Changes to a minibinder against a DUF4304 domain-containing protein

The target was a DUF4304 domain-containing protein from Nonomuraea muscovyensis.

Target sequence: MTGAPETWERLARSLRGDLPGRWTLRGPGSHPFLVREPVAWTIAWVGHRRRGSHGTLSAGVLPLVEPFTGWHLEYGTVMDDVVGGPRTLDLDSPEALGVARAFVLGHALEILGHWSLERIAETAEARFAARPDDPRGSGWTVLPGCRVVLATGSPEEAARRLAGPDPEDREYYGGLANAWRAGGREAALRFLRRHRDDVLRGEQVDRARS

Starting binder sequence: MRRRRRRRSRRSRRDEYFLRKLQRFVQAFLQAIENGMTPEEIEEFRKYLRNRFWDFPGFDDLFELFLALLLL

Modelled complex:
Amino acid sequence: MTGAPETWERLARSLRGDLPGRWTLRGPGSHPFLVREPVAWTIAWVGHRRRGSHGTLSAGVLPLVEPFTGWHLEYGTVMDDVVGGPRTLDLDSPEALGVARAFVLGHALEILGHWSLERIAETAEARFAARPDDPRGSGWTVLPGCRVVLATGSPEEAARRLAGPDPEDREYYGGLANAWRAGGREAALRFLRRHRDDVLRGEQVDRARS
Amino acid sequence: MRRRRRRRSRRSRRDEYFLRKLQRFVQAFLQAIENGMTPEEIEEFRKYLRNRFWDFPGFDDLFELFLALLLL
Repeated sequence: MTGAPETWERLARSLRGDLPGRWTLRGPGSHPFLVREPVAWTIAWVGHRRRGSHGTLSAGVLPLVEPFTGWHLEYGTVMDDVVGGPRTLDLDSPEALGVARAFVLGHALEILGHWSLERIAETAEARFAARPDDPRGSGWTVLPGCRVVLATGSPEEAARRLAGPDPEDREYYGGLANAWRAGGREAALRFLRRHRDDVLRGEQVDRARS
Repeated sequence: MRRRRRRRSRRSRRDEYFLRKLQRFVQAFLQAIENGMTPEEIEEFRKYLRNRFWDFPGFDDLFELFLALLLL
């Protein structure tokens, strides 16, 4: 082996040139995420994460209508989901770019295209209807924000249920409900934009620097 | 530069929020087991936890502990 192993950042830059649309690197400089631009109410992303002695590729759509808790896979996929494909990616392998390219072009882009904000909202509506009293808000934590952004209804009932004792939940969901009560959709949308813009400017999401 | 010497409150706040949220989900899971959650429901909840908490430091260790609790 003569060359230095490729890091995810270098591999992501190579992938960027092969993908349709415009992609940037965002997130922490040491572990950036490949993100499809422009960003509005969702982030379509591809990332790599080391798991023990191996790594894996993942991709997902991150809705910006709830408190940020990381680049989660609720609307996403991992290499394990590809039948017959590799389950891990060794960034030190000469095959790394080919494996990554196959994952993204052959699978991830389809998943990223599937999860529009509208689809996420539809899923959340169904989950809320089935289990409105779930104390975790499993699968419908995005619902209040989705209703405001998509103009499909009031955020108040779902936000009230999510604004439990946790201070962050109270601040976000309680604040959203209060904004709606005080000034309707326009006020609620301003609330959501402020929080979204704070996330986009944060070190965990801001554009990686080269 | 003094960036390395200064802890950012937003990052620490996020880590605290993560831990409180995970704790609430573990508590709800344990309650559901006591109330007779089906094997299918257990698997769906396990997938939800993996997907939702995928990106947090230390999750692998917590997830392994959580799986061990499922075998009790």

All structures and binding effects described here, however plausible, were computed rather than measured.

Trial 1. Phenylalanine was put in place of the binder's loop residue Asp55, which lay against target Gly70 and Trp71 and hydrogen-bonded to the latter's backbone. For target binding, the change was predicted to be beneficial. The ring packed against target Phe33, Trp45, Arg49 and Trp71, a largely aromatic patch that probably suited it better than a carboxylate. This variant became the current lead.

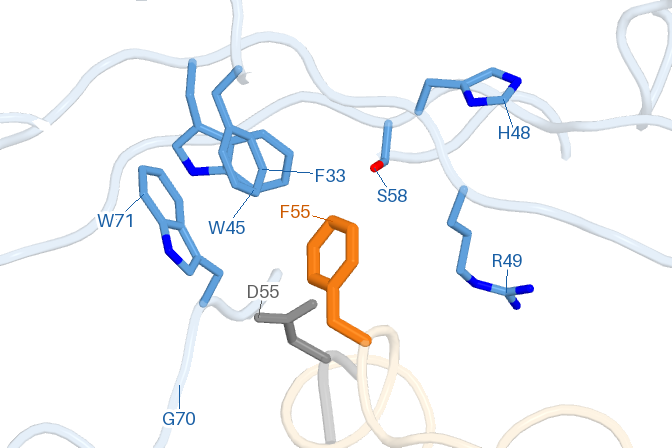
Phenylalanine (orange) in place of binder Asp55 (gray), with target residues including Phe33, Trp45, Arg49 and Trp71 in blue. In every panel, a dashed line is a polar contact in that particular model; some don't hold up in repeat predictions, and the text doesn't count them.

Trial 2. Alanine replaced Arg20 in the binder's first helix, and proline replaced loop residue Trp54. The arginine had formed salt bridges with target Asp166 and Glu168; the tryptophan had touched target Arg49, Thr56, Leu73 and Val78, with a backbone hydrogen bond to Arg49. In the modelled complex, the variant bound far less favorably than the current lead. No reliable binding arrangement emerged, and the two changes could not be judged separately.

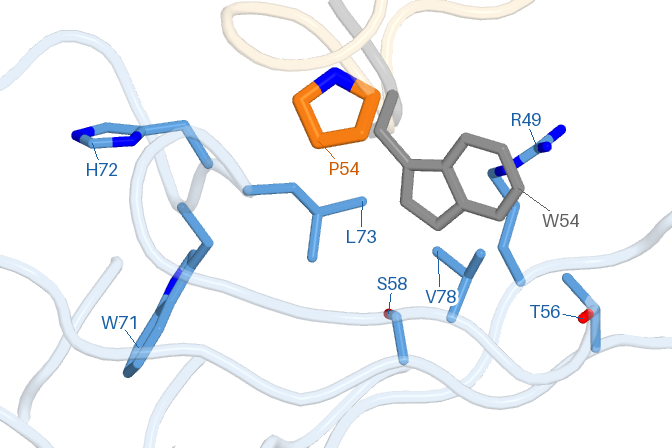
Proline in place of binder Trp54, near target Arg49, Thr56, Leu73 and Val78.

Trial 3. Valine was tried in place of Phe56, a binder loop residue without lasting target contact. The valine form was predicted to grip the target about as tightly as the current lead. Valine likewise made no stable contact, which probably explained the tolerance, and it was not kept.

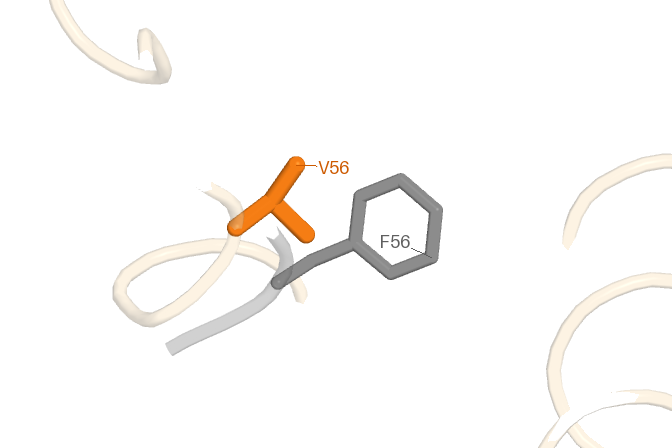
Valine in place of binder Phe56, with no target residue close enough to draw.

Trial 4. The binder's first helix received tryptophan in place of Arg10, which grazed target Asp198, and methionine in place of Ala32, which had no consistent contact. Together they appeared to improve predicted binding. Trp10 lay against target Phe68, Asp198, Val199 and Gly202 and hydrogen-bonded to Glu203, while Met32 stayed off the interface. The broad indole ring was the likelier contributor, though neither change was tested alone. Both entered the current lead.

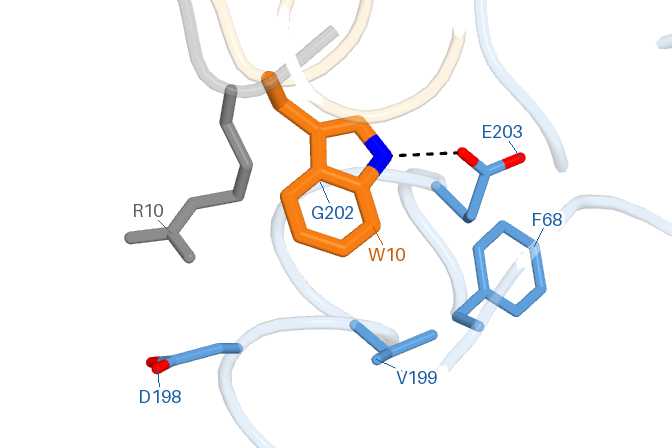
Tryptophan in place of binder Arg10, beside target Phe68, Asp198, Val199, Gly202 and Glu203.

Trial 5. Aspartate replaced Glu41 and tryptophan replaced Tyr48, both in the binder's second helix and neither in steady contact with the target. As far as computed binding went, the pair was roughly neutral. Neither new side chain engaged the target, and neither was retained.

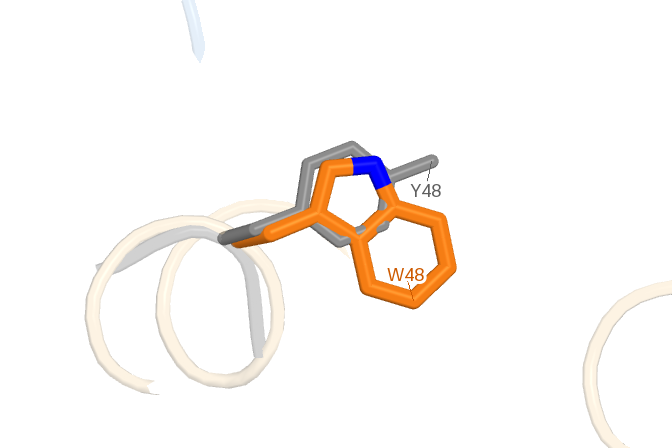
Tryptophan in place of binder Tyr48, with no target residue within drawing range.

Trial 6. In the binder's first helix, tryptophan replaced Arg14, which touched target Phe68 and paired with Glu203. Isoleucine replaced Arg24, which touched target Pro165 and paired with Asp166. The modelled variant bound less favorably than the current lead. Trp14 still met Phe68, but both salt bridges vanished, and binder Trp10 lost its hydrogen bond to target Glu203. This acidic surface seemed to prefer positive charges.

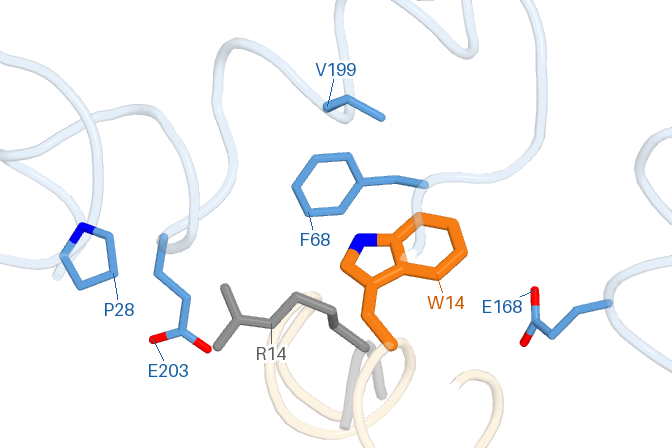
Tryptophan in place of binder Arg14, near target Phe68, Val199 and Glu203.

Trial 7. Arginine was put in place of binder Asn51 and valine in place of Trp54. Asn51, in the second helix, touched target Leu73 and Glu74 and shared a backbone hydrogen bond with Leu73; Trp54 covered the target's Arg49, Thr56, Leu73 and Val78. This form was predicted to hold the target less tightly. Arg51 kept the backbone bond and paired with target Asp81, but binder Arg50 lost that same partner. Val54 reached only target Arg49 and Leu73, so reduced packing was a plausible cause.

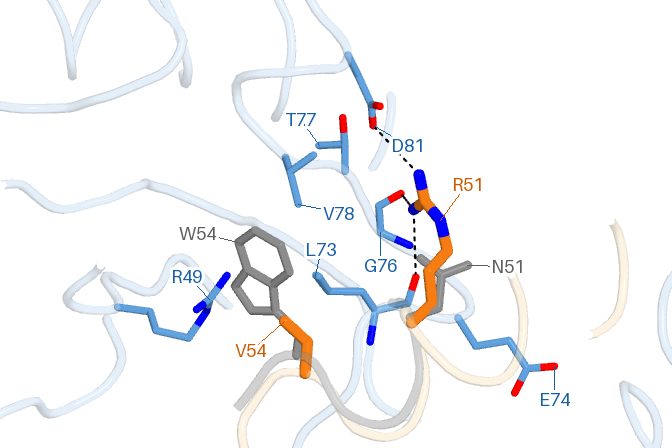
Arginine and valine in place of binder Asn51 and Trp54, near target Arg49, Leu73, Val78 and Asp81.

Trial 8. Valine replaced Ala28, which sat in the binder's first helix without persistent target contact. The change appeared to have essentially no effect on predicted binding. The larger side chain also found no partner, and the current lead stood.

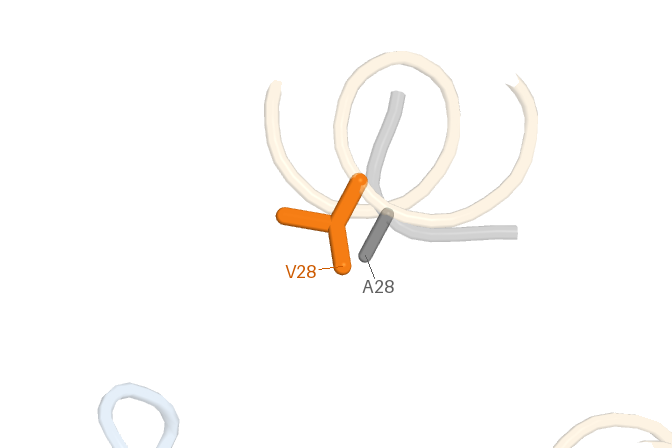
Valine in place of binder Ala28, with no target residue near enough to show.

Trial 9. Aspartate in place of binder Glu41, which lacked steady target contact, was now tried alone. For binding, it was computed to be beneficial. Asp41 made no lasting contact either, so the contacts explained neither the gain nor its absence in trial 5. The change joined the current lead.

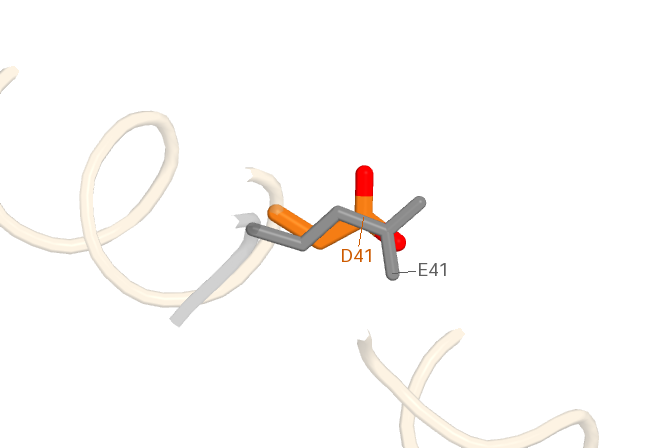
Aspartate in place of binder Glu41, with no target residue close enough to draw.

Trial 10. Threonine replaced binder Asn51, next to target Leu73 and Glu74, and glutamate replaced Trp54, which spanned the target patch from Arg49 to Val78. In the model, this variant bound far less favorably than the current lead. Thr51 kept the backbone bond to target Leu73 but lost Glu74. Glu54 formed salt bridges with target Arg49 and Arg51 yet gave up Thr56 and Val78, suggesting that charge pairing could not substitute for nonpolar coverage.

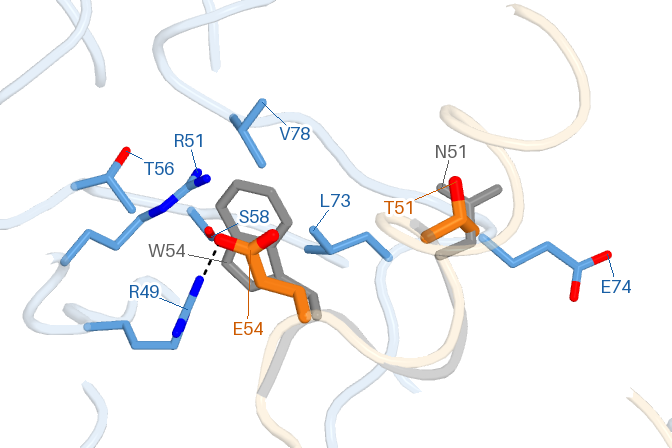
Threonine and glutamate in place of binder Asn51 and Trp54, near target Arg49, Arg51, Leu73 and Glu74.

Trial 11. Proline in place of binder Trp54, the partner of target Arg49, Thr56, Leu73 and Val78, was combined with isoleucine in place of Leu69, a third-helix residue without stable contact. The predicted grip on the target was much weaker. Pro54 touched only target His72 and Leu73, losing the backbone bond to Arg49. Ile69 remained uninvolved, making the missing tryptophan the more probable cause.

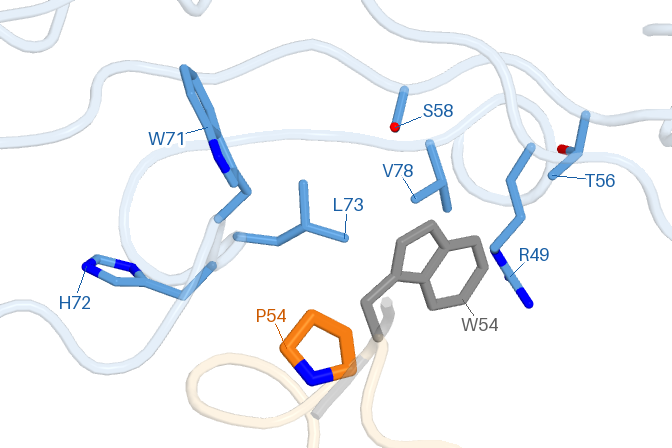
Proline in place of binder Trp54, near target Arg49, His72 and Leu73.

Trial 12. Histidine replaced binder Arg24, which met target Pro165 and Asp166, and glutamate again replaced Trp54 at the target's Leu73 patch. The pair appeared to impair predicted binding severely. His24 made no steady contact, and Glu54 kept target Arg49 and Leu73 but not Thr56 or Val78. Either the lost salt bridge to target Asp166 or the lost packing could have contributed.

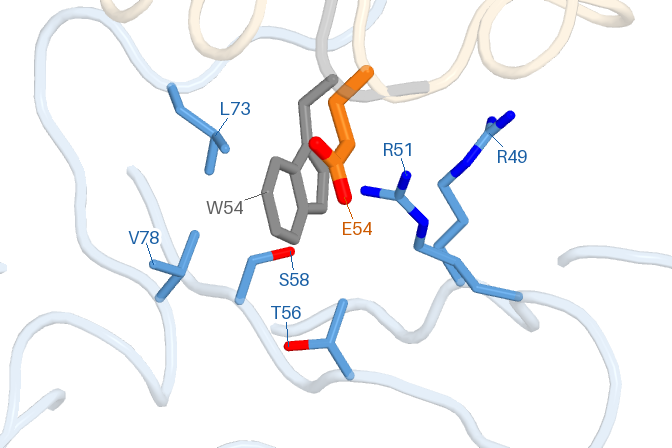
Glutamate in place of binder Trp54, near target Arg49, Thr56, Leu73 and Val78.

Trial 13. Glutamine was put in place of Phe45, in the binder's second helix, which only brushed target Arg136. For computed binding, the change was strongly detrimental. Gln45 grazed target Gly137, the binder shifted, and its Trp10 left target Phe68, Asp198 and Val199. Phe45 may have supported the binder's own fold, since its slight target contact could hardly explain the loss.

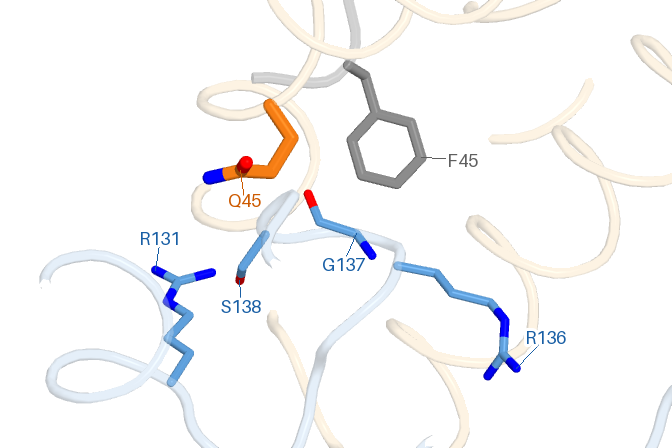
Glutamine in place of binder Phe45, near target Arg136 and Gly137.

Trial 14. Valine alone replaced binder Trp54, which rested on target Arg49, Thr56, Leu73 and Val78. The modelled variant bound less favorably than the current lead. Val54 kept only Leu73, and binder Phe55 lost target Phe33. This isolated change suggested that nonpolar character was insufficient without tryptophan's size, and it could account for the result of trial 7.

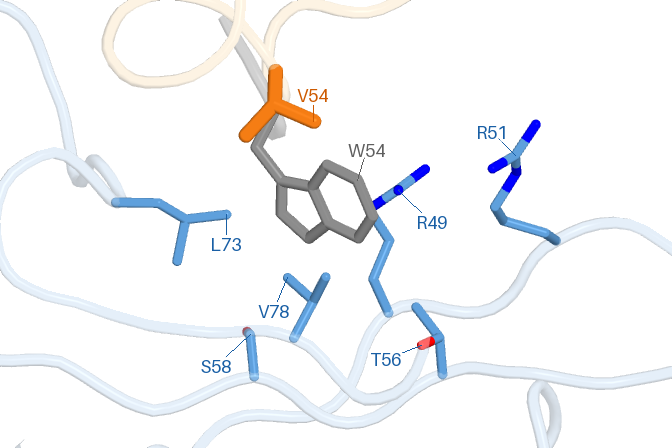
Valine in place of binder Trp54, near target Arg49, Thr56, Leu73 and Val78.

Trial 15. Phenylalanine replaced Tyr17 in the binder's first helix, which touched target Pro67, Phe68, Thr69 and Glu168 and hydrogen-bonded to Asp169. Glutamate replaced second-helix Arg52, which paired with target Glu66 and Glu74. This form was predicted to grip less tightly. Lacking the hydroxyl, Phe17 lost the Asp169 bond, while Glu52 lost both salt bridges and brought a like charge near target Glu74. Either could have been responsible.

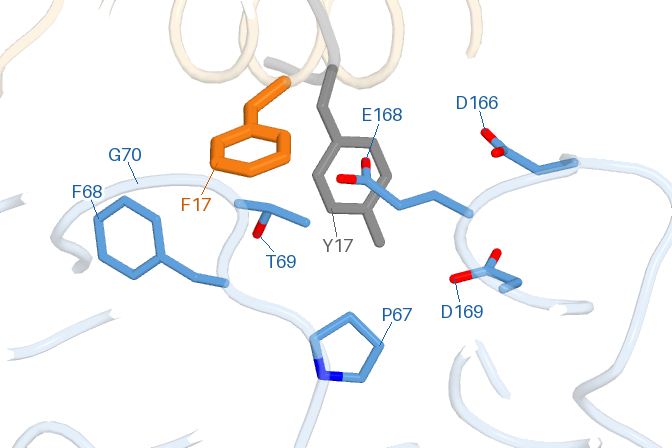
Phenylalanine in place of binder Tyr17, near target Pro67, Phe68, Thr69 and Asp169.

The best design was that of trial 9, carrying Trp10, Met32, Asp41 and Phe55. It was predicted to bind far better than the starting design, with a confidently modelled interface.

Final binder sequence: MRRRRRRRSWRSRRDEYFLRKLQRFVQAFLQMIENGMTPEDIEEFRKYLRNRFWFFPGFDDLFELFLALLLL

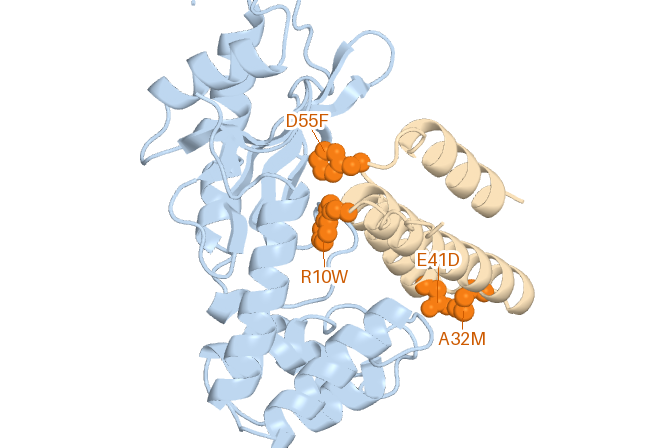
The final complex, with the target in pale blue, the binder in pale orange and the changed side chains as orange spheres.

The predictions favored large aromatic side chains in the binder's loop: tryptophan at 54, over target Arg49, Thr56, Leu73 and Val78, and phenylalanine at 55, against target Phe33, Trp45 and Trp71. With less certainty, because these were changed only in pairs, they favored Trp10 and Tyr17 beside target Phe68, and arginines at binder positions 14, 20, 24 and 52 facing target carboxylates. Phe45 and Asp41 were also preferred despite little or no direct contact. The predictions argued against smaller or charged residues at binder position 54, glutamine at 45, and removing or reversing the positive charges that faced the target's acidic surfaces.